Reshaping a nanobody against a bacterial lipoyl-binding domain-containing protein

The target is a lipoyl-binding domain-containing protein from bacteria, or possibly one domain of it.

Target sequence: MAQVEGINLPDELYYQPDDHLWVRMDGTRASVGLDDLAQRSAGTVNAVRLKPPGRSIAKGKTFGTMEAGKYVGPFRAPIAGQVIEINAEVMSQPGLLNSDPYGKGWLILIEPENAARDLPDLVHGNATQTWLEKTIADWRKRGLLKG

Starting nanobody: QVQLQESGGGLVQAGGSLRLSCAASGSIGGFIREGWYRQAPGKEREFVAGISSGDYTRYADSVKGRFTISRDNAKNTVYLQMNSLKPEDTAVYYCAVRMFGFGGTYTPTDDGNIYWGQGTQVTVSS

Structure prediction before any mutation:
């Protein structure tokens, strides 16, 4: 568990370092959600929109959007694959991204096209703690974190 | 608006080195990723190197081990050190930044959150 100032990033997950989306691998499938740092920086999430499942999506393409306070931003796919399922519960209860980002706050379920190609670009394992420390320091300097 | 100015391009012999710089000015809050792209004549623009928040770096396979991306946040400048240059590295090199603002007043968009520099020519002769 990587942890800095009450922000938690589980070590078993993969993290897209630009979009702050986590990826949990589970066999031939992967779930995707917003990490704890990004949800805290965004504040209370007021809306989540997710594109319908069934289509394949390329890495970096938008699969949905989020609204939080004055912020509106895209969710971009951290890995390529077929979107099998979307989380309808977060669309009706967007605050789940704030209260349970690694559980009920999941966004989409993907069947990866080529995990061996896509996962190496993501932060994982022992690198997560150092990356989180440096990211928090950088975001505070840029005014992206409260306090 | 972010304004990006590349410098450091030029003509160099194969096996030589160049260091590109990209200075950012204007409304520069909210950066999350800085990077370099290149475009050779008749080809599509391709990714070269990127650096994310927390100093996480990525490189195209064709430049791994030869190019190094770095940044100096105090100067709002990102660098590309290019060593062991080959004629196939000849291209216009573009700096790019992606911006967003979680918890801030700045609202990123899909295409509008990427800003490009003017480009700098790198020519590698044999």
């Amino acid at each position: 568990m990587a942890q800095v100032e009450g922000i938690n990033l589980p070590d078993e997950l993969y993290y897209q370092p630009d979009d702050h989306l986590w990826v949990r691998m589970d066999g031939t499938r992967a779930s995707v959600g917003l990490d704890d740092l990004a949800q805290r920086s965004a504040g209370t999430v007021n809306a989540v929109r997710l594109k319908p499942p069934g289509r394949s999506i390329a890495k970096g393409k938008t699969f949905g959007t989020m609204e939080a306070g004055k912020y509106v931003g895209p969710f971009r796919a951290p890995i390529a694959g077929q979107v099998i399922e979307i989380n309808a519960e977060v669309m009706s209860q967007p605050g789940l991204l704030n209260s349970d980002p690694y559980g009920k706050g999941w966004l989409i379920l993907i069947e990866p096209e080529n995990a061996a190609r896509d996962l190496p670009d993501l932060v994982h394992g022992n690198a997560t703690q150092t990356w989180l420390e440096k990211t928090i320091a950088d975001w505070r300097k840029r005014g992206l974190l409260k306090g | 608006q972010v304004q990006l100015q590349e410098s450091g391009g030029g003509l160099v012999q194969a096996g030589g080195s160049l260091r590109l710089s990209c200075a950012a000015s204007g409304s520069i809050g909210g950066f999350i990723r800085e990077g370099w792209y290149r475009q050779a004549p008749g080809k599509e623009r391709e990714f070269v190197a990127g650096i994310s928040s927390g100093d996480y770096t990525r490189y195209a396979d064709s430049v791994k081990g030869r190019f190094t991306i770095s940044r100096d946040n105090a100067k709002n400048t990102v660098y590309l050190q290019m060593n062991s240059l080959k004629p196939e590295d000849t291209a216009v090199y573009y700096c790019a930044v992606r911006m967003f603002g979680f918890g801030g007043t700045y609202t990123p968009t899909d295409d509008g959150n990427i800003y490009w520099g003017q480009g700098t020519q790198v020519t590698v002769s044999s």

Nothing here rests on binding measurements: every structure and every effect is a computed prediction.

Problem 1. Each trial is compared with the reference, the best design so far, beginning with the starting nanobody. What does the binder change Y56S in CDR2 do?

Solution. The predicted effect is strongly negative. Binder Y56 lies against target P17, D121 and V123 and hydrogen-bonds to the target backbone at P120 and L122. With serine, no reliable binding pose emerges, probably because so short a side chain cannot cover this patch.

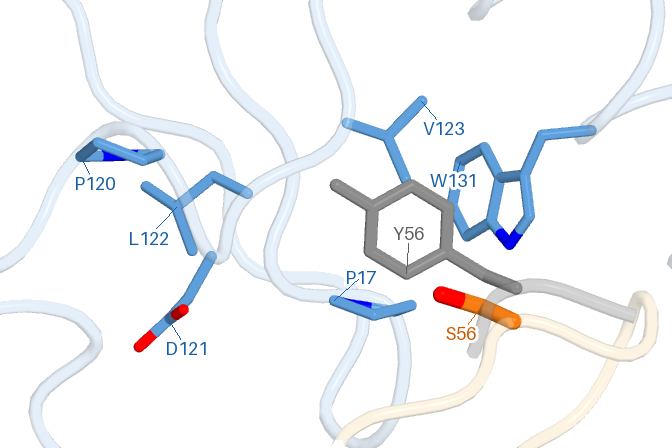
Y56S, with the old side chain in gray, the new in orange, and target residues including P17, D121 and V123 in blue. The close-ups each come from a single predicted structure, whose polar contacts are dashed; some don't hold up in repeat predictions, and the text doesn't count them.

Problem 2. How does G103W in CDR3 compare with the reference?

Solution. Its predicted effect is neutral, so it is not kept. Glycine grazes target S41 and A42, and tryptophan only brushes target S41 and Y71. The ring apparently finds room but little to grip.

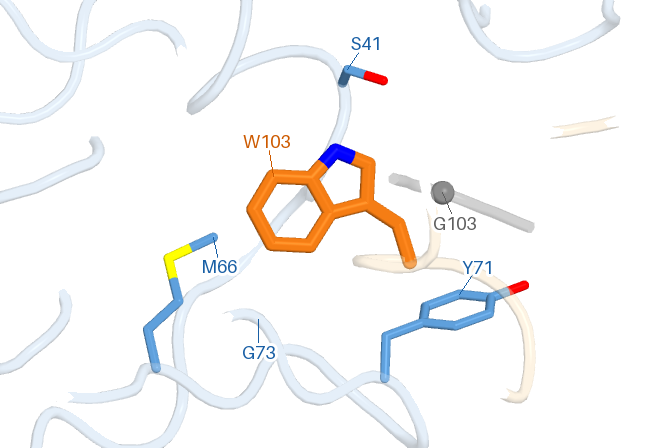
G103W near target S41, M66 and Y71.

Problem 3. What follows from R98N+T107L+N113W, all in CDR3?

Solution. This trial has a negative predicted effect. In the reference, binder R98 forms a salt bridge with target D19, T107 rests on target V72, and N113 skims target R76. The variant cannot be placed with confidence. Losing the salt bridge is a plausible cause, but no change is tested alone.

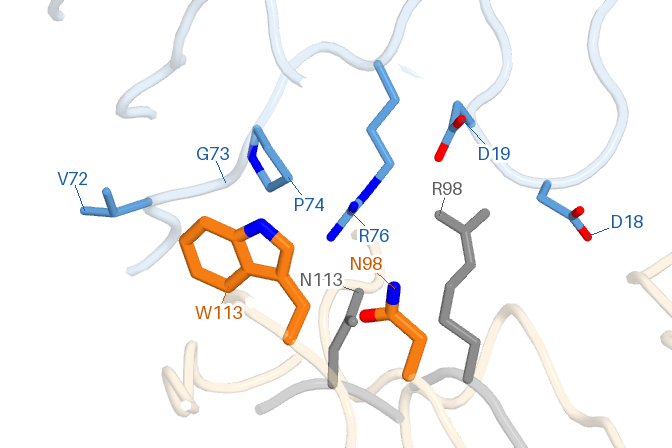
R98N+N113W with target D18, D19 and R76.

Problem 4. How does D55L+G103N+N113R, spanning CDR2 and CDR3, fare?

Solution. The predicted effect is large and negative. The original residues make only glancing contact: D55 with target K134, G103 with target S41 and A42, and N113 with target R76. The variant's pose is uncertain, and these faint contacts do not explain the drop.

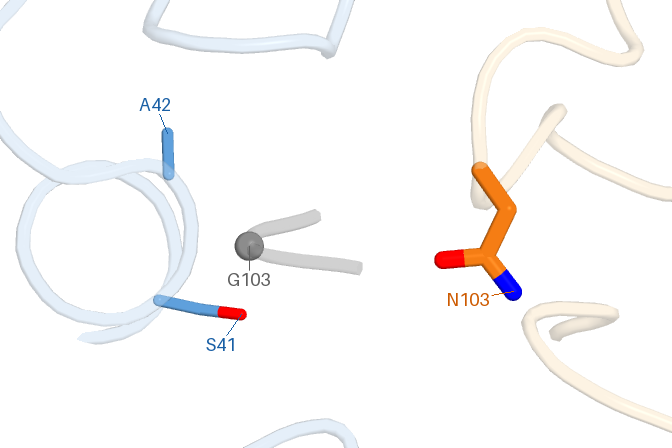
G103N beside target S41 and A42.

Problem 5. What happens with F31L+G54P+G101W, one change in each CDR?

Solution. Together they have a neutral predicted effect, and the reference stands. In a shifted pose, formerly marginal positions gain packing: P54 against target K134, T135 and D138, and W101 against a target patch including A42, M66 and Y71. However, binder F102 leaves target A38, A42 and M66, and position 31 loses its backbone hydrogen bond to target R142. Gains and losses may cancel.

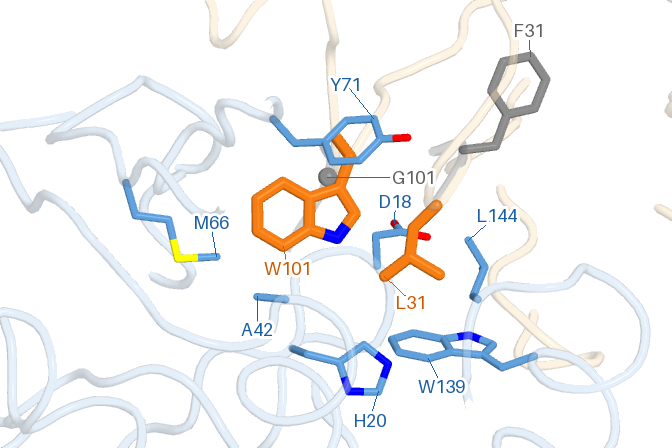
F31L+G101W with target A42, M66, Y71 and L144.

Problem 6. What does the CDR3 pair G103H+T107Q do?

Solution. The predicted effect is negligible, and the pair is set aside. Unlike glycine, H103 hydrogen-bonds to target S41 and leans on target W139 and L144, while Q107 gives up threonine's contact with target V72. One may offset the other.

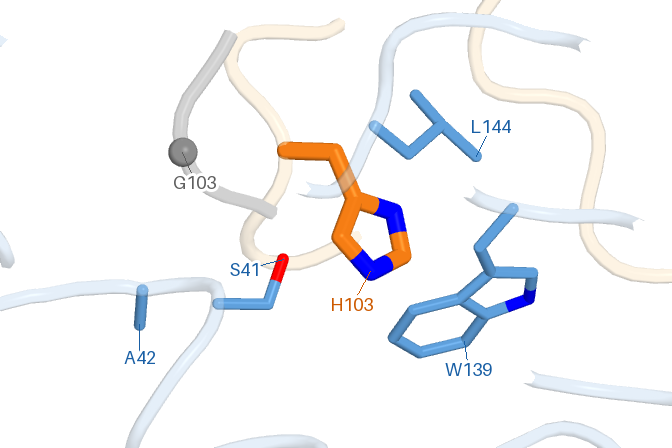
G103H among target S41, W139 and L144.

Problem 7. Where does F31Q+I32R+N113W, in CDR1 and CDR3, leave the design?

Solution. A strongly negative effect is predicted. In the reference, the F31 backbone bonds to target R142, I32 sits against target D18, and N113 hardly reaches target R76. The variant has no dependable pose. Making hydrophobic CDR1 residues polar may unsettle the loop, though N113W could contribute.

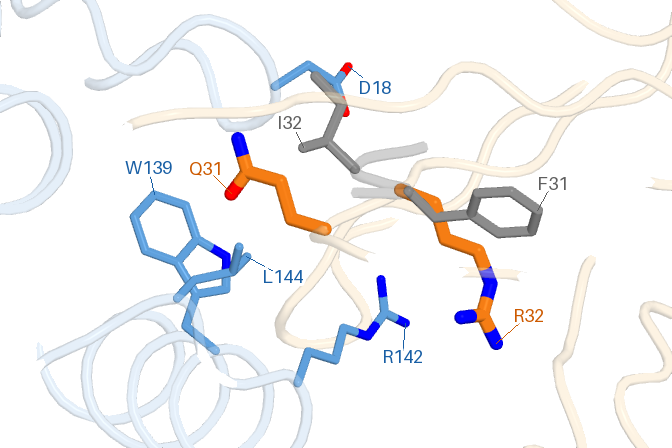
F31Q+I32R near target D18, W139 and R142.

Problem 8. What is the effect of I32L+R98I, in CDR1 and CDR3?

Solution. It is predicted to be negative. Both original residues contact target D18, and the variant's placement is unclear. Isoleucine cannot reproduce the salt bridge from R98 to target D19. As in trial 3, this suggests that the charge matters, without isolating it.

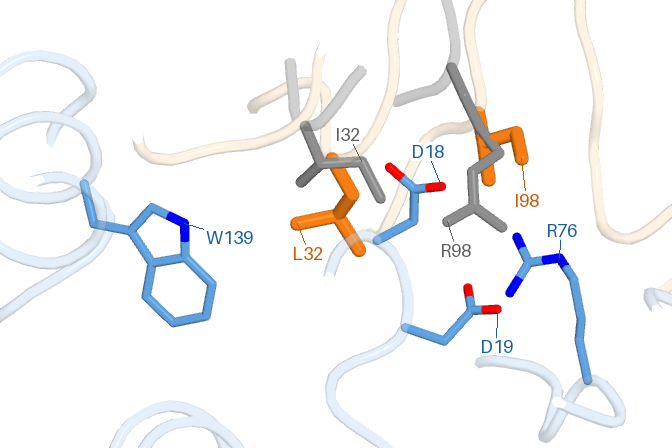
I32L+R98I with target D18, D19 and R76.

Problem 9. How does the binder respond to G54S+T105R, in CDR2 and CDR3?

Solution. The predicted effect is sharply negative. G54 lightly touches target W131, K134 and T135, and T105 grazes target K70. No convincing complex emerges for the variant. Arginine near that lysine might be repelled, but the contacts leave the cause open.

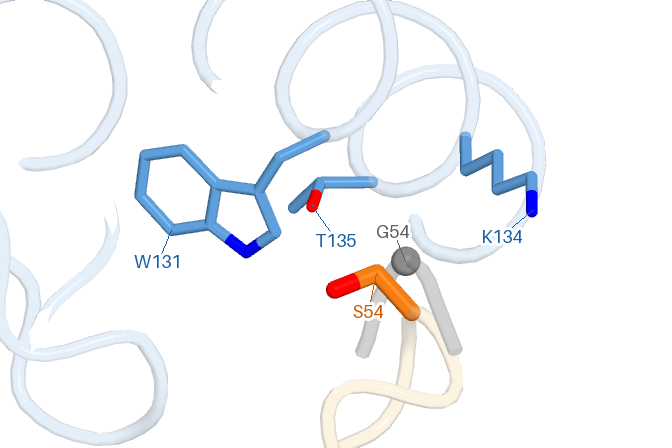
G54S beside target W131, K134 and T135.

Problem 10. What comes of G30E+R33D in CDR1?

Solution. The pair has a large negative predicted effect. G30 only skims target L144, but R33 forms a salt bridge with target D18. The variant lacks a trustworthy pose, plausibly because aspartate turns that attraction into repulsion, although G30E may share the blame.

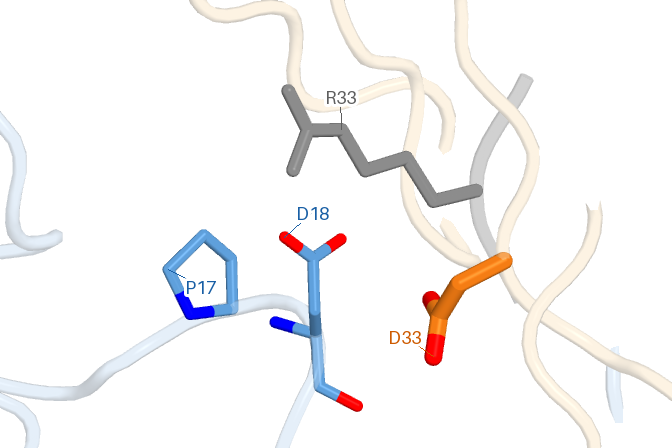
R33D next to target P17 and D18.

Problem 11. How does S53T+G112A, in CDR2 and CDR3, fare?

Solution. The predicted effect is positive, and this design becomes the reference. T53 keeps serine's hydrogen bonds to target W131 and W139, loses the one to D138, and adds packing against target D138, W139 and R142. Position 112, previously without a lasting contact, bonds through its backbone to target R76. The pose also shifts, and the binder's G54 backbone bonds to target D138. Threonine's extra methyl may improve the fit, but either change could be responsible.

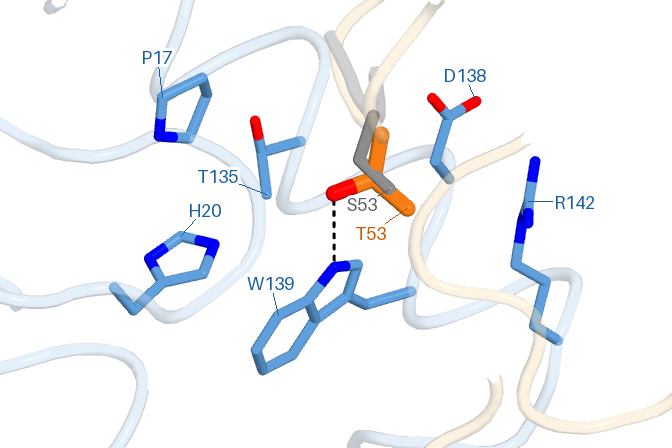
S53T with target D138, W139 and R142.

Problem 12. What does Y56W do to this reference?

Solution. Its predicted effect is positive, so it is carried forward. Like tyrosine, W56 covers target P17, L122 and V123, but it trades packing on target D121 for A127, and its hydrogen bond moves along the target backbone from L122 to D121. Together with Y56S, this suggests that the largely nonpolar patch rewards a broad aromatic ring.

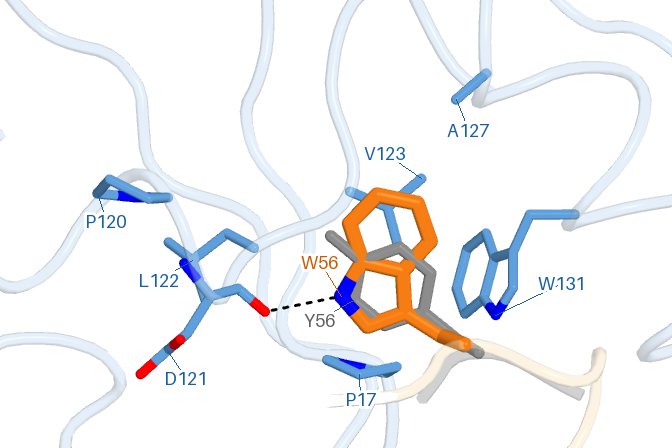
Y56W among target P17, L122, V123 and A127.

Problem 13. What follows from G29D+R58H+P108H, one change per CDR?

Solution. A positive effect is predicted, and all three enter the reference. D29 lies against target R142, which glycine only brushes, placing an acid near a base. Where R58 rests on target D121, H58 also bonds to its backbone and reaches target P17. H108 firms up proline's faint contact with target T65. Binder I28, G30 and F31 gain contacts with target R142 too. The benefit cannot be assigned to any one change.

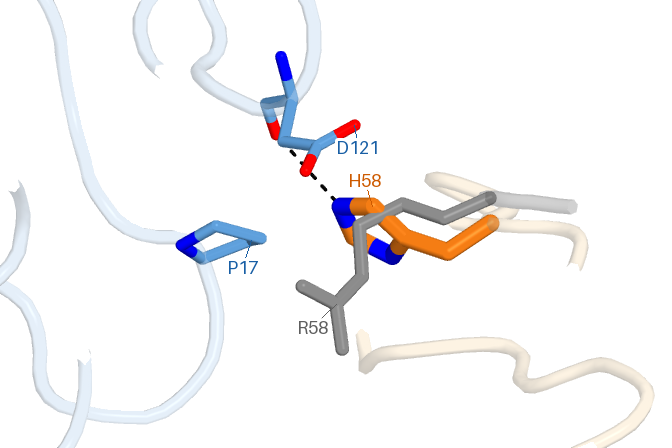
R58H beside target P17 and D121.

Problem 14. How does D29Q+G54Q+D110V, again across the CDRs, compare?

Solution. Here the predicted effect is strongly negative. In the reference, D29 meets target R142, the G54 backbone bonds to target D138, and D110 forms a salt bridge with target K61. The variant cannot be reliably positioned. Removing acids beside basic target residues may hurt, as may glutamine at position 54.

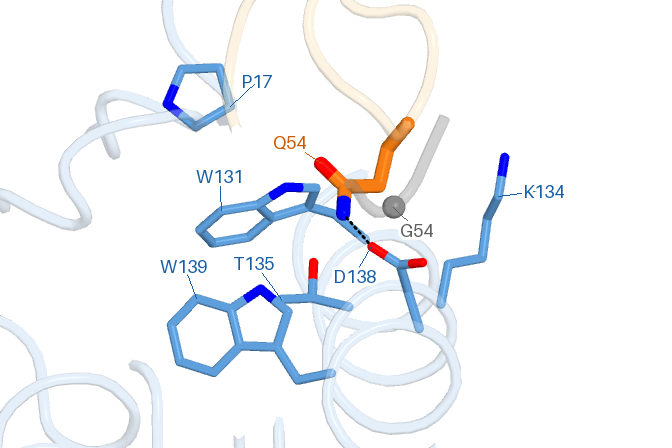
G54Q near target K134, T135 and D138.

Problem 15. What happens with R33Y in CDR1?

Solution. The predicted effect is negative and large. Tyrosine still lies against target D18 but cannot form arginine's salt bridge. Elsewhere, binder F31 and I32 lose their packing on target R142 and L144, and binder D55 loses its salt bridge with target K134. Consistent with trial 10, position 33 appears to need positive charge as well as bulk.

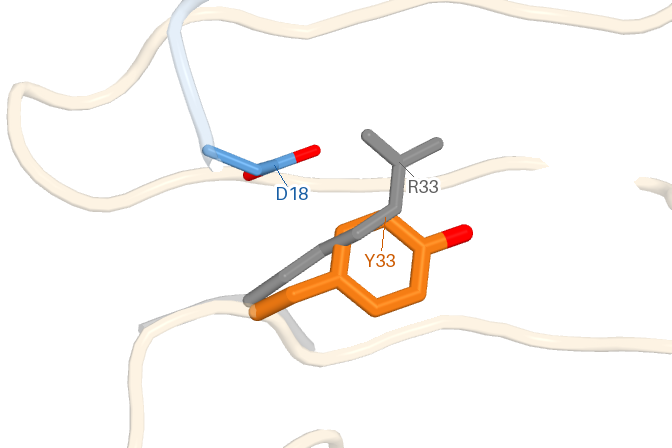
R33Y beside target D18.

The best design overall comes from trial 13 and carries G29D+S53T+Y56W+R58H+P108H+G112A. Against the start, the combined predicted effect is strongly positive, and the interface is modelled with confidence.

Final nanobody: QVQLQESGGGLVQAGGSLRLSCAASGSIDGFIREGWYRQAPGKEREFVAGISTGDWTHYADSVKGRFTISRDNAKNTVYLQMNSLKPEDTAVYYCAVRMFGFGGTYTHTDDANIYWGQGTQVTVSS

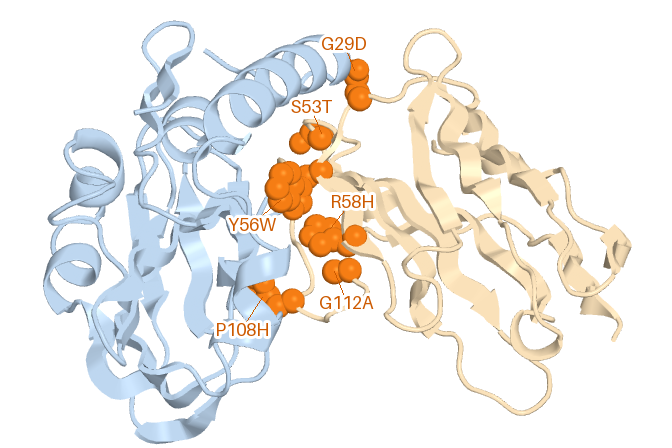
The whole final complex, with the target in pale blue, the binder in pale orange, and side chains that differ from the start as orange spheres.

For this target, the predictions most clearly favor a large aromatic at binder position 56, ideally tryptophan among those tried, over target P17, L122, V123 and A127, and arginine at position 33 facing target D18. Both lessons rest on single changes.

From grouped changes, and so less certainly, they favor binder R98 opposite target D19, threonine at 53 against the target helix around W139, histidines at 58 and 108, and acids at 29 and 110 near target R142 and K61. Small binder residues at 30, 54 and 112 contribute backbone hydrogen bonds.

The predictions argue against shrinking binder position 56, removing the charges that face target D18 and D19, and, more tentatively, making positions 31 and 32 polar. Added bulk at binder positions 101 and 103 brings no net predicted gain in the variants tried, even where it creates new contacts.